Engineer: The target is L-2,4-diaminobutyric acid acetyltransferase from Actinomycetota: MGSPAPADGVDMWRLAVEARTLDANSRYAYVLWCRDFARTSVIARRDDGRAVGYVTGYLRPENGALLIWQVCVDPVARGAGLAGRMLDAVWDQAGAERMETTITPDNASSIRLFTKFAERHDMTIEREDLFGPDLLGDEHEPENLYLIGPIAADKGGNT

The starting design is a 63-residue minibinder: MLTERERTIVDQAAALAALMGVKLGRAYVKGLVKSPEEYERLVKVMEEKAAEYRERLRKEYLQ

Structure prediction before any mutation:
Amino acid sequence: MGSPAPADGVDMWRLAVEARTLDANSRYAYVLWCRDFARTSVIARRDDGRAVGYVTGYLRPENGALLIWQVCVDPVARGAGLAGRMLDAVWDQAGAERMETTITPDNASSIRLFTKFAERHDMTIEREDLFGPDLLGDEHEPENLYLIGPIAADKGGNT
Amino acid sequence: MLTERERTIVDQAAALAALMGVKLGRAYVKGLVKSPEEYERLVKVMEEKAAEYRERLRKEYLQ
């Protein structure tokens, strides 16, 4: 697995549509993401070239955190820890010290995925309630912000 | 004329603006610039580019 190129955008779009994850109405959106955020994204392929998963992310400028936007695994590749391995790969590739993601409260599998990621890397994971429709618009479900980072004294504040 | 640093900021922020909303694109620029003058200059270029991206997204939807 490795960084995507613009040509991988069509395969990411297909995976998103088939998994019914996020809004996958525009293939151009995935092509653009593969071009501009390749260094913070990953695509996984089988030896036969079939795309079986991806992670999309970007670095937040205000704190340098790697924000994970989407994690997608082809149903045929589920049950083998691929999502966790892709998270590890994008983490190593990005060189960030912190990770962030938003997860709806009912998405237990995503919560477990990121909790296990934090445990494997000896990092803390904290949840902050993101504000609902006021920030995300009336159409959006409330999401929680998950903050993953090193076990550090600066978590407690300023001295 | 944009430097390489400035072009990277603009390209990434414009992509975020086109895909996720102009407020996110503006916040992205604001987090990376060093002055209000740089913000105003780069935000204008970013918004122009985001509009171009949105037009291409709209054309793909109609086809």

Where does it sit?

Analyst: All structures and binding effects here are computer predictions, not measurements. The binder's three helices cover a mostly helical stretch of the target from S26 to F37, along with strand residues Y58 and W69 and loop residue P61. Each chain has its own Y28 and L32.

Engineer: With the starting design as the template, what does L19Q do?

Analyst: Binder L19, in helix 1, rests against target A29 and W33. The mutation is predicted to diminish binding sharply. No reliable pose emerges, but a polar amide probably suits this hydrophobic patch poorly.

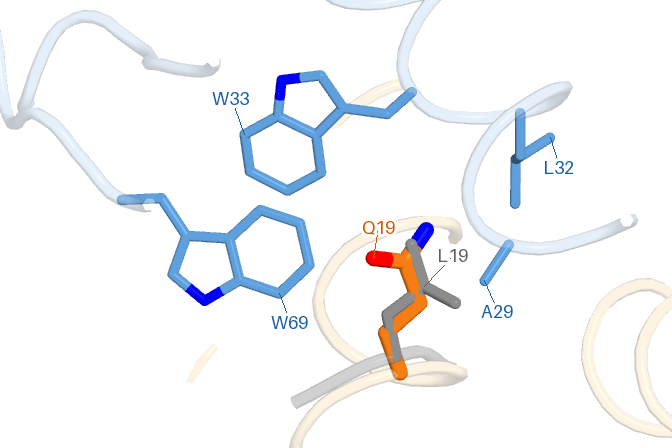
L19Q overlaid on the template's pose near target A29, L32, W33 and W69, with the old side chain gray, the new one orange and target residues blue. Here and below, any dashes link polar atoms that lie close in one sampled model; the text goes by what most predictions agree on, which may be fewer bonds.

Engineer: What about Y28E in the binder's helix 2?

Analyst: That tyrosine lies against target Y58 and P61. Predicted affinity decreases greatly, and the variant cannot be placed with confidence. Glutamate likely puts a charge where the target's rings favor a broad, nonpolar face.

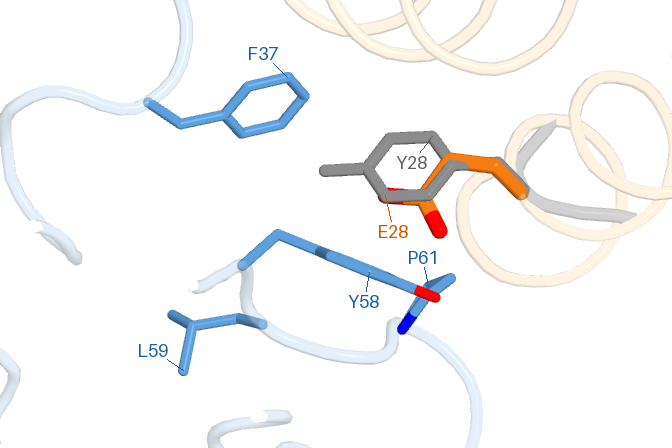
Y28E overlaid on the template's pose near target F37, Y58, L59 and P61.

Engineer: And Y53I, in helix 3?

Analyst: Binder Y53 touches target L32 and hydrogen-bonds to target R35. Predicted affinity is about the same, so the template stays. Isoleucine loses the hydrogen bond but still meets target L32, which suggests that nonpolar packing can suffice in this variant.

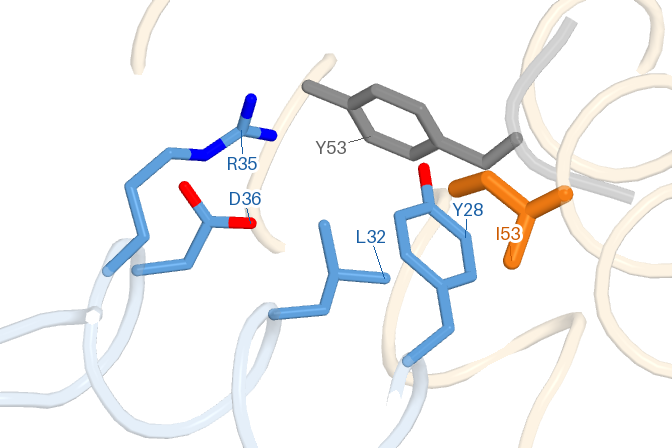
Y53I with target Y28, L32, R35 and D36.

Engineer: How does L32F in the binder fare?

Analyst: This helix 2 leucine leans on target P61. The variant is inferior by the score. Phenylalanine reaches the same proline, so the contacts don't explain the drop; the rigid ring may simply fit less well.

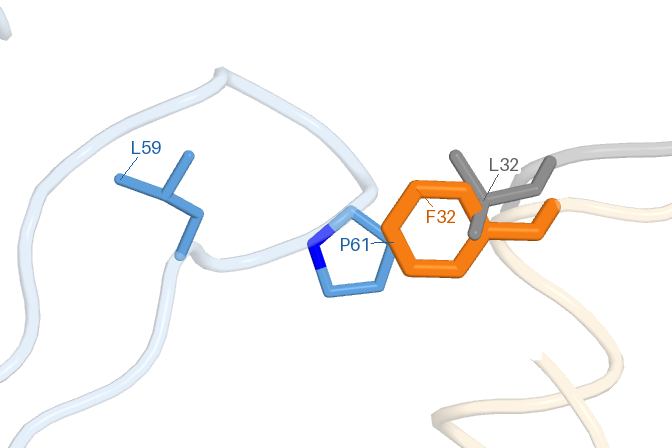
L32F beside target L59 and P61.

Engineer: What happens with Q12W?

Analyst: Binder Q12, in helix 1, hydrogen-bonds to the backbone of target D36 and touches target F37. Predicted affinity decreases steeply, with no trustworthy pose. Tryptophan is probably too bulky here and unable to reproduce the amide's bonding geometry.

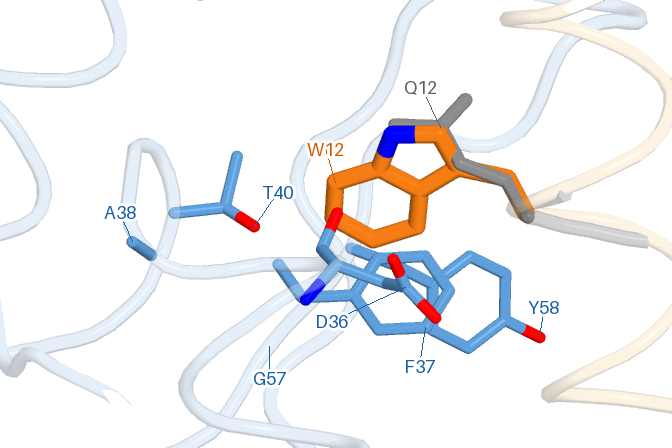
Q12W overlaid on the template's pose near target D36, F37, A38 and Y58.

Engineer: And L57M?

Analyst: Binder L57, in helix 3, sits against target Y28 and A29. The mutation is predicted to boost binding greatly, and this variant becomes the template. Methionine keeps both contacts and adds target S26, so its longer, unbranched chain seems to follow the surface better where loop meets helix.

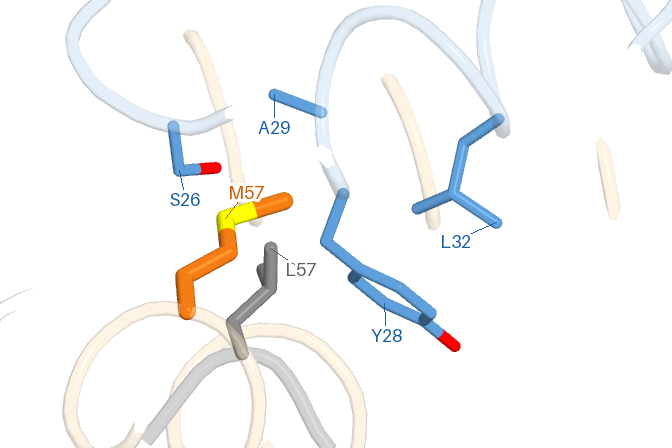
L57M among target S26, Y28, A29 and L32.

Engineer: On that template, what does E60W do?

Analyst: Binder E60, in helix 3, touches target S26 and R27, forms a salt bridge with that arginine, and hydrogen-bonds to the target backbone at R27 and Y28. Predicted affinity decreases. Tryptophan lies against target R27 and Y28 without those polar bonds, and binder M57 loses target S26. Ring packing apparently cannot replace a carboxylate that pairs with both a positive charge and backbone amides.

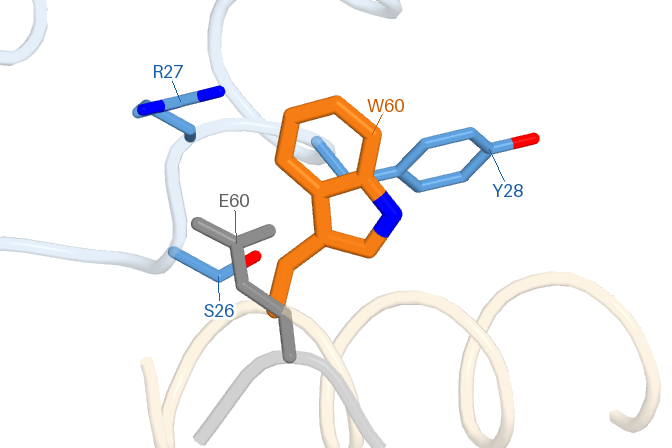
E60W with target S26, R27 and Y28.

Engineer: What about G31R?

Analyst: Binder G31, in helix 2, only grazes target P61. The variant is far inferior by the score. Arginine contacts that proline and hydrogen-bonds to its backbone, gains that don't account for the result. Fitting a large, charged group against the loop may cost more than they return.

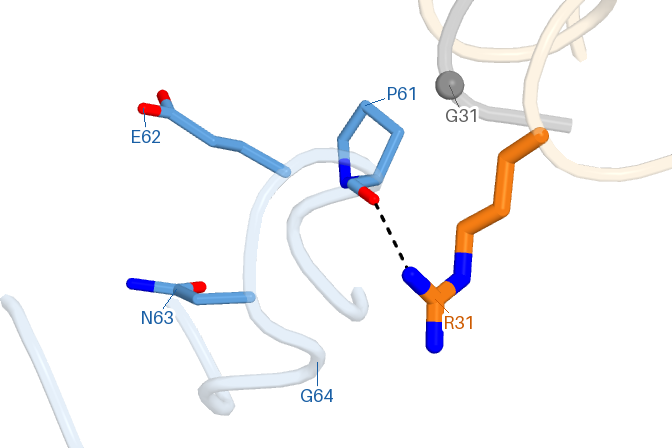
G31R beside target P61, E62, N63 and G64.

Engineer: How does R56A compare?

Analyst: Binder R56, in helix 3, lies along target Y28 and hydrogen-bonds to it. Predicted affinity hardly moves, and the template keeps arginine. Alanine still touches the tyrosine without the bond, implying that the bond adds little overall.

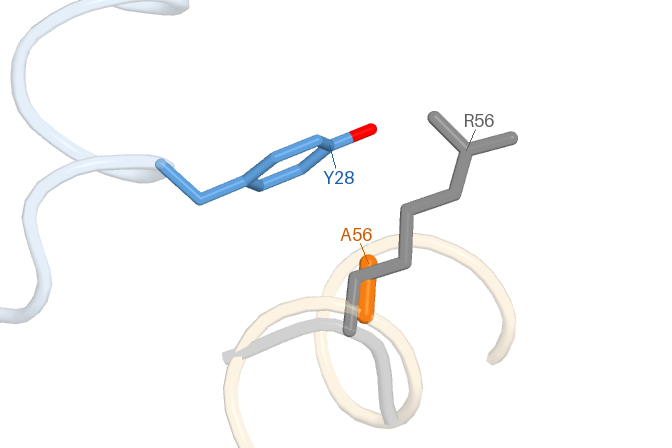
R56A next to target Y28.

Engineer: And the charge reversal D11K?

Analyst: Binder D11, in helix 1, sits close to target D36, which is also negative. The mutation is predicted to diminish binding. Lysine ends up near the positive target R35, so it likely trades one repulsion for a more costly one.

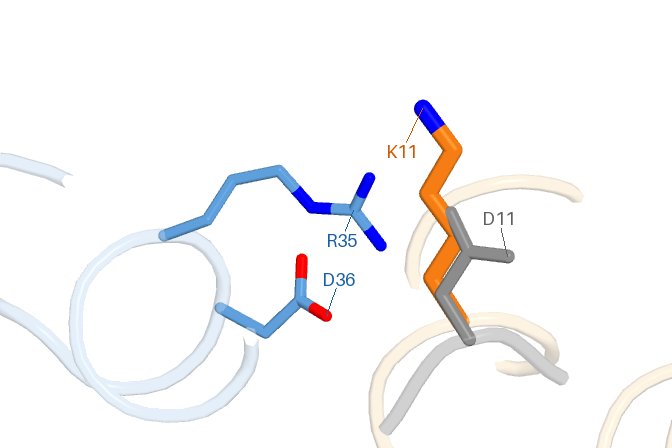
D11K near target R35 and D36.

Engineer: What does K23N do?

Analyst: Binder K23, in helix 2, makes no lasting contact with the target. The variant is about level by the score and is not carried forward. Asparagine makes no lasting contact either, which is presumably why the swap matters so little.

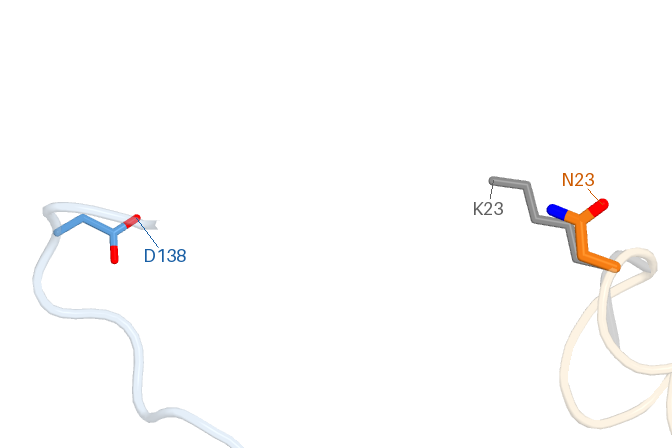
K23N with target D138.

Engineer: What about Y53F?

Analyst: In this template, binder Y53 touches target Y28 and L32 and hydrogen-bonds to target R35. Predicted affinity decreases sharply. Phenylalanine keeps the packing but lacks the hydroxyl for the bond. That loss alone is an incomplete explanation, because isoleucine also gives up the bond, with little effect on the earlier template. Side-chain shape or the different template may matter, but the contacts don't settle it.

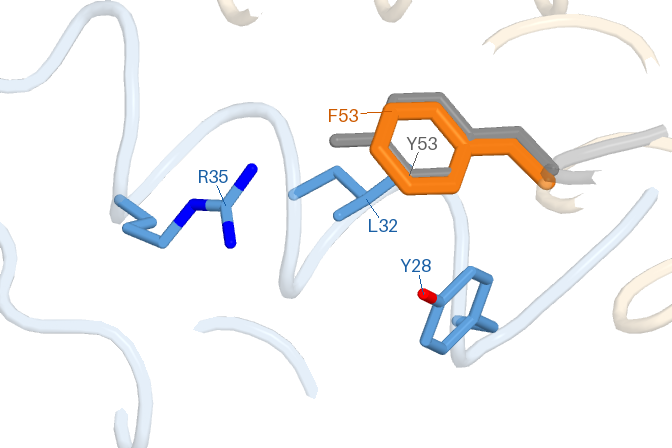
Y53F with target Y28, L32 and R35.

Engineer: And R56K?

Analyst: This again replaces the binder arginine that touches and hydrogen-bonds to target Y28. Predicted affinity is essentially unchanged, and the template stays. Like alanine, lysine keeps the contact without the bond, further suggesting that this position is tolerant.

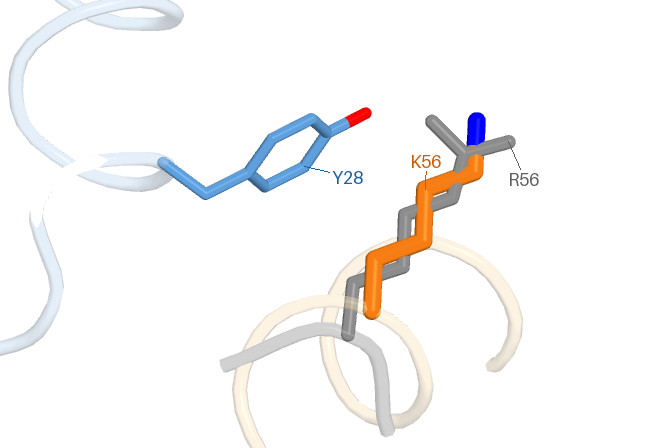
R56K beside target Y28.

Engineer: How does M57Y fare?

Analyst: Binder M57 spans target S26, Y28 and A29. Tyrosine is predicted to diminish binding greatly. It keeps target Y28 and A29 but loses S26, while binder E60 loses its own contact with S26 and its bond to the target R27 backbone. The ring probably fits this corner poorly and disturbs its neighbor's hold.

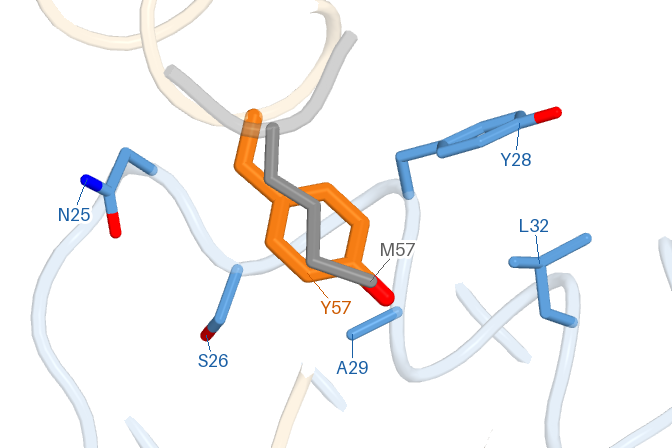
M57Y among target N25, S26, Y28, A29 and L32.

Engineer: What happens with L32R in the binder?

Analyst: The leucine rests on target P61. By the score, this variant is far inferior. Arginine only brushes the proline, and binder M57 loses target S26. Binder Q12, A15 and L24 gain contacts with target D36, F37 and Y58, respectively. The binder seems to shift once its nonpolar contact with the loop weakens, and the added contacts do not compensate.

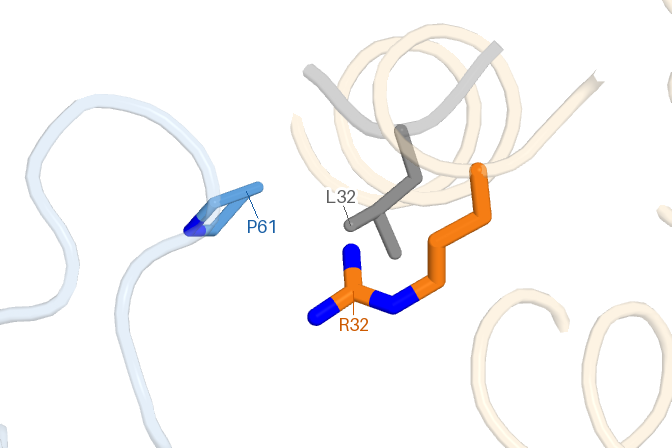
L32R next to target P61.

Engineer: What about Y61Q?

Analyst: Binder Y61, near the end of helix 3, has no persistent contact with the target. Predicted affinity increases, and Q61 joins M57 in the template. Glutamine just skims target N25 and S26. A smaller polar side chain may suit that polar loop, though such faint contacts explain little.

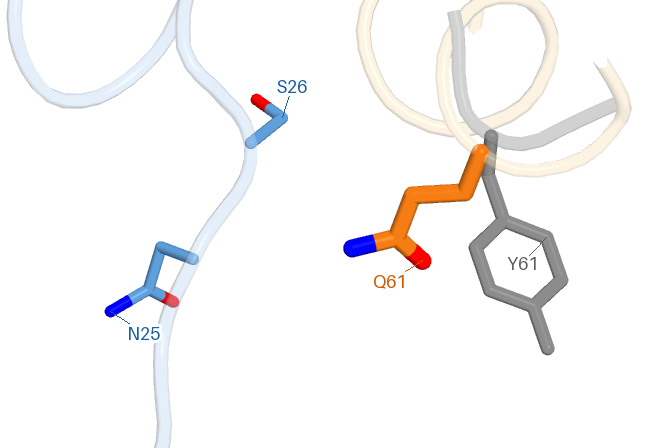
Y61Q near target N25 and S26.

Engineer: And A15V?

Analyst: Binder A15, in helix 1, scarcely reaches target D36 and F37. The variant is superior by the score and becomes the template. Valine nestles against target L32, W33 and F37, and binder L19 gains a contact with target W69. The larger side chain likely fills hydrophobic space that alanine leaves open.

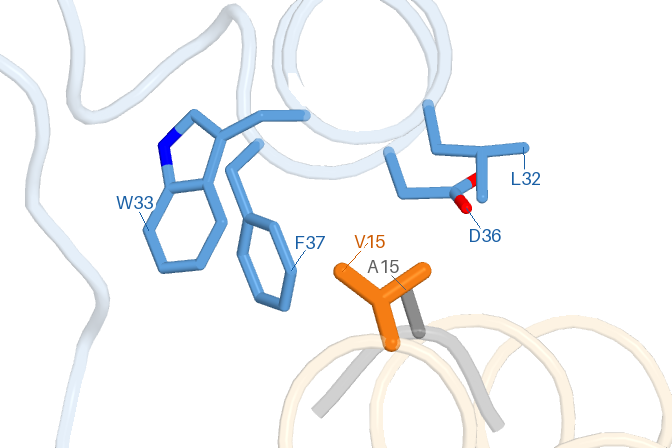
A15V among target L32, W33, D36 and F37.

Engineer: Which design ranks best overall?

Analyst: The one carrying A15V, L57M and Y61Q, which has a confidently modelled interface and is far superior to the start by the score: MLTERERTIVDQAAVLAALMGVKLGRAYVKGLVKSPEEYERLVKVMEEKAAEYRERMRKEQLQ

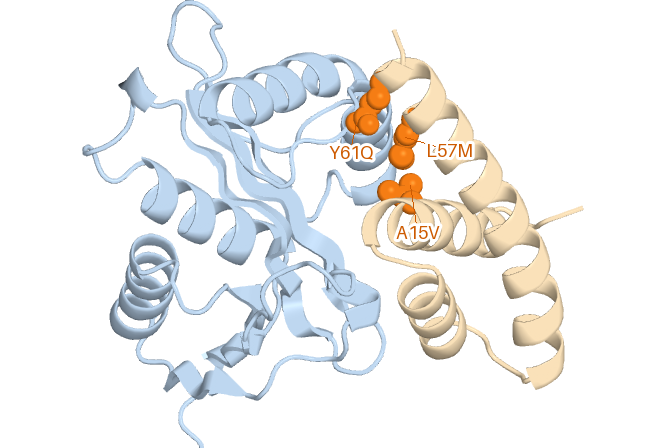
The whole final complex, with the target pale blue, the binder pale orange and the side chains of binder V15, M57 and Q61 as orange spheres.

Engineer: So what does this target want from a binder?

Analyst: The predictions favor a hydrophobic center with well-placed polar groups at its edges. On helix 1, binder V15, L16, L19 and M20 cover the patch around target W33, although no variant tests L16 or M20. Beside them, binder Q12 supplies an amide for the backbone of target D36. On helix 2, an aromatic ring at binder position 28 and leucine at 32 are favored against target P61.

On helix 3, flexible methionine at binder position 57 outranks both leucine and tyrosine, and glutamate at 60 suits target R27 and the nearby backbone. Binder position 53 is safest as tyrosine, with isoleucine comparable on the starting template, and 61 prefers glutamine to tyrosine. Binder positions 23 and 56 tolerate the replacements tried.

The predictions disfavor polar or charged replacements at binder positions 19, 28 and 32, larger aromatic side chains at 12, 32, 57 and 60, phenylalanine at 53, arginine at 31, and lysine at 11, near target R35. They favor side chains that match the local shape and chemistry over those that merely add contacts.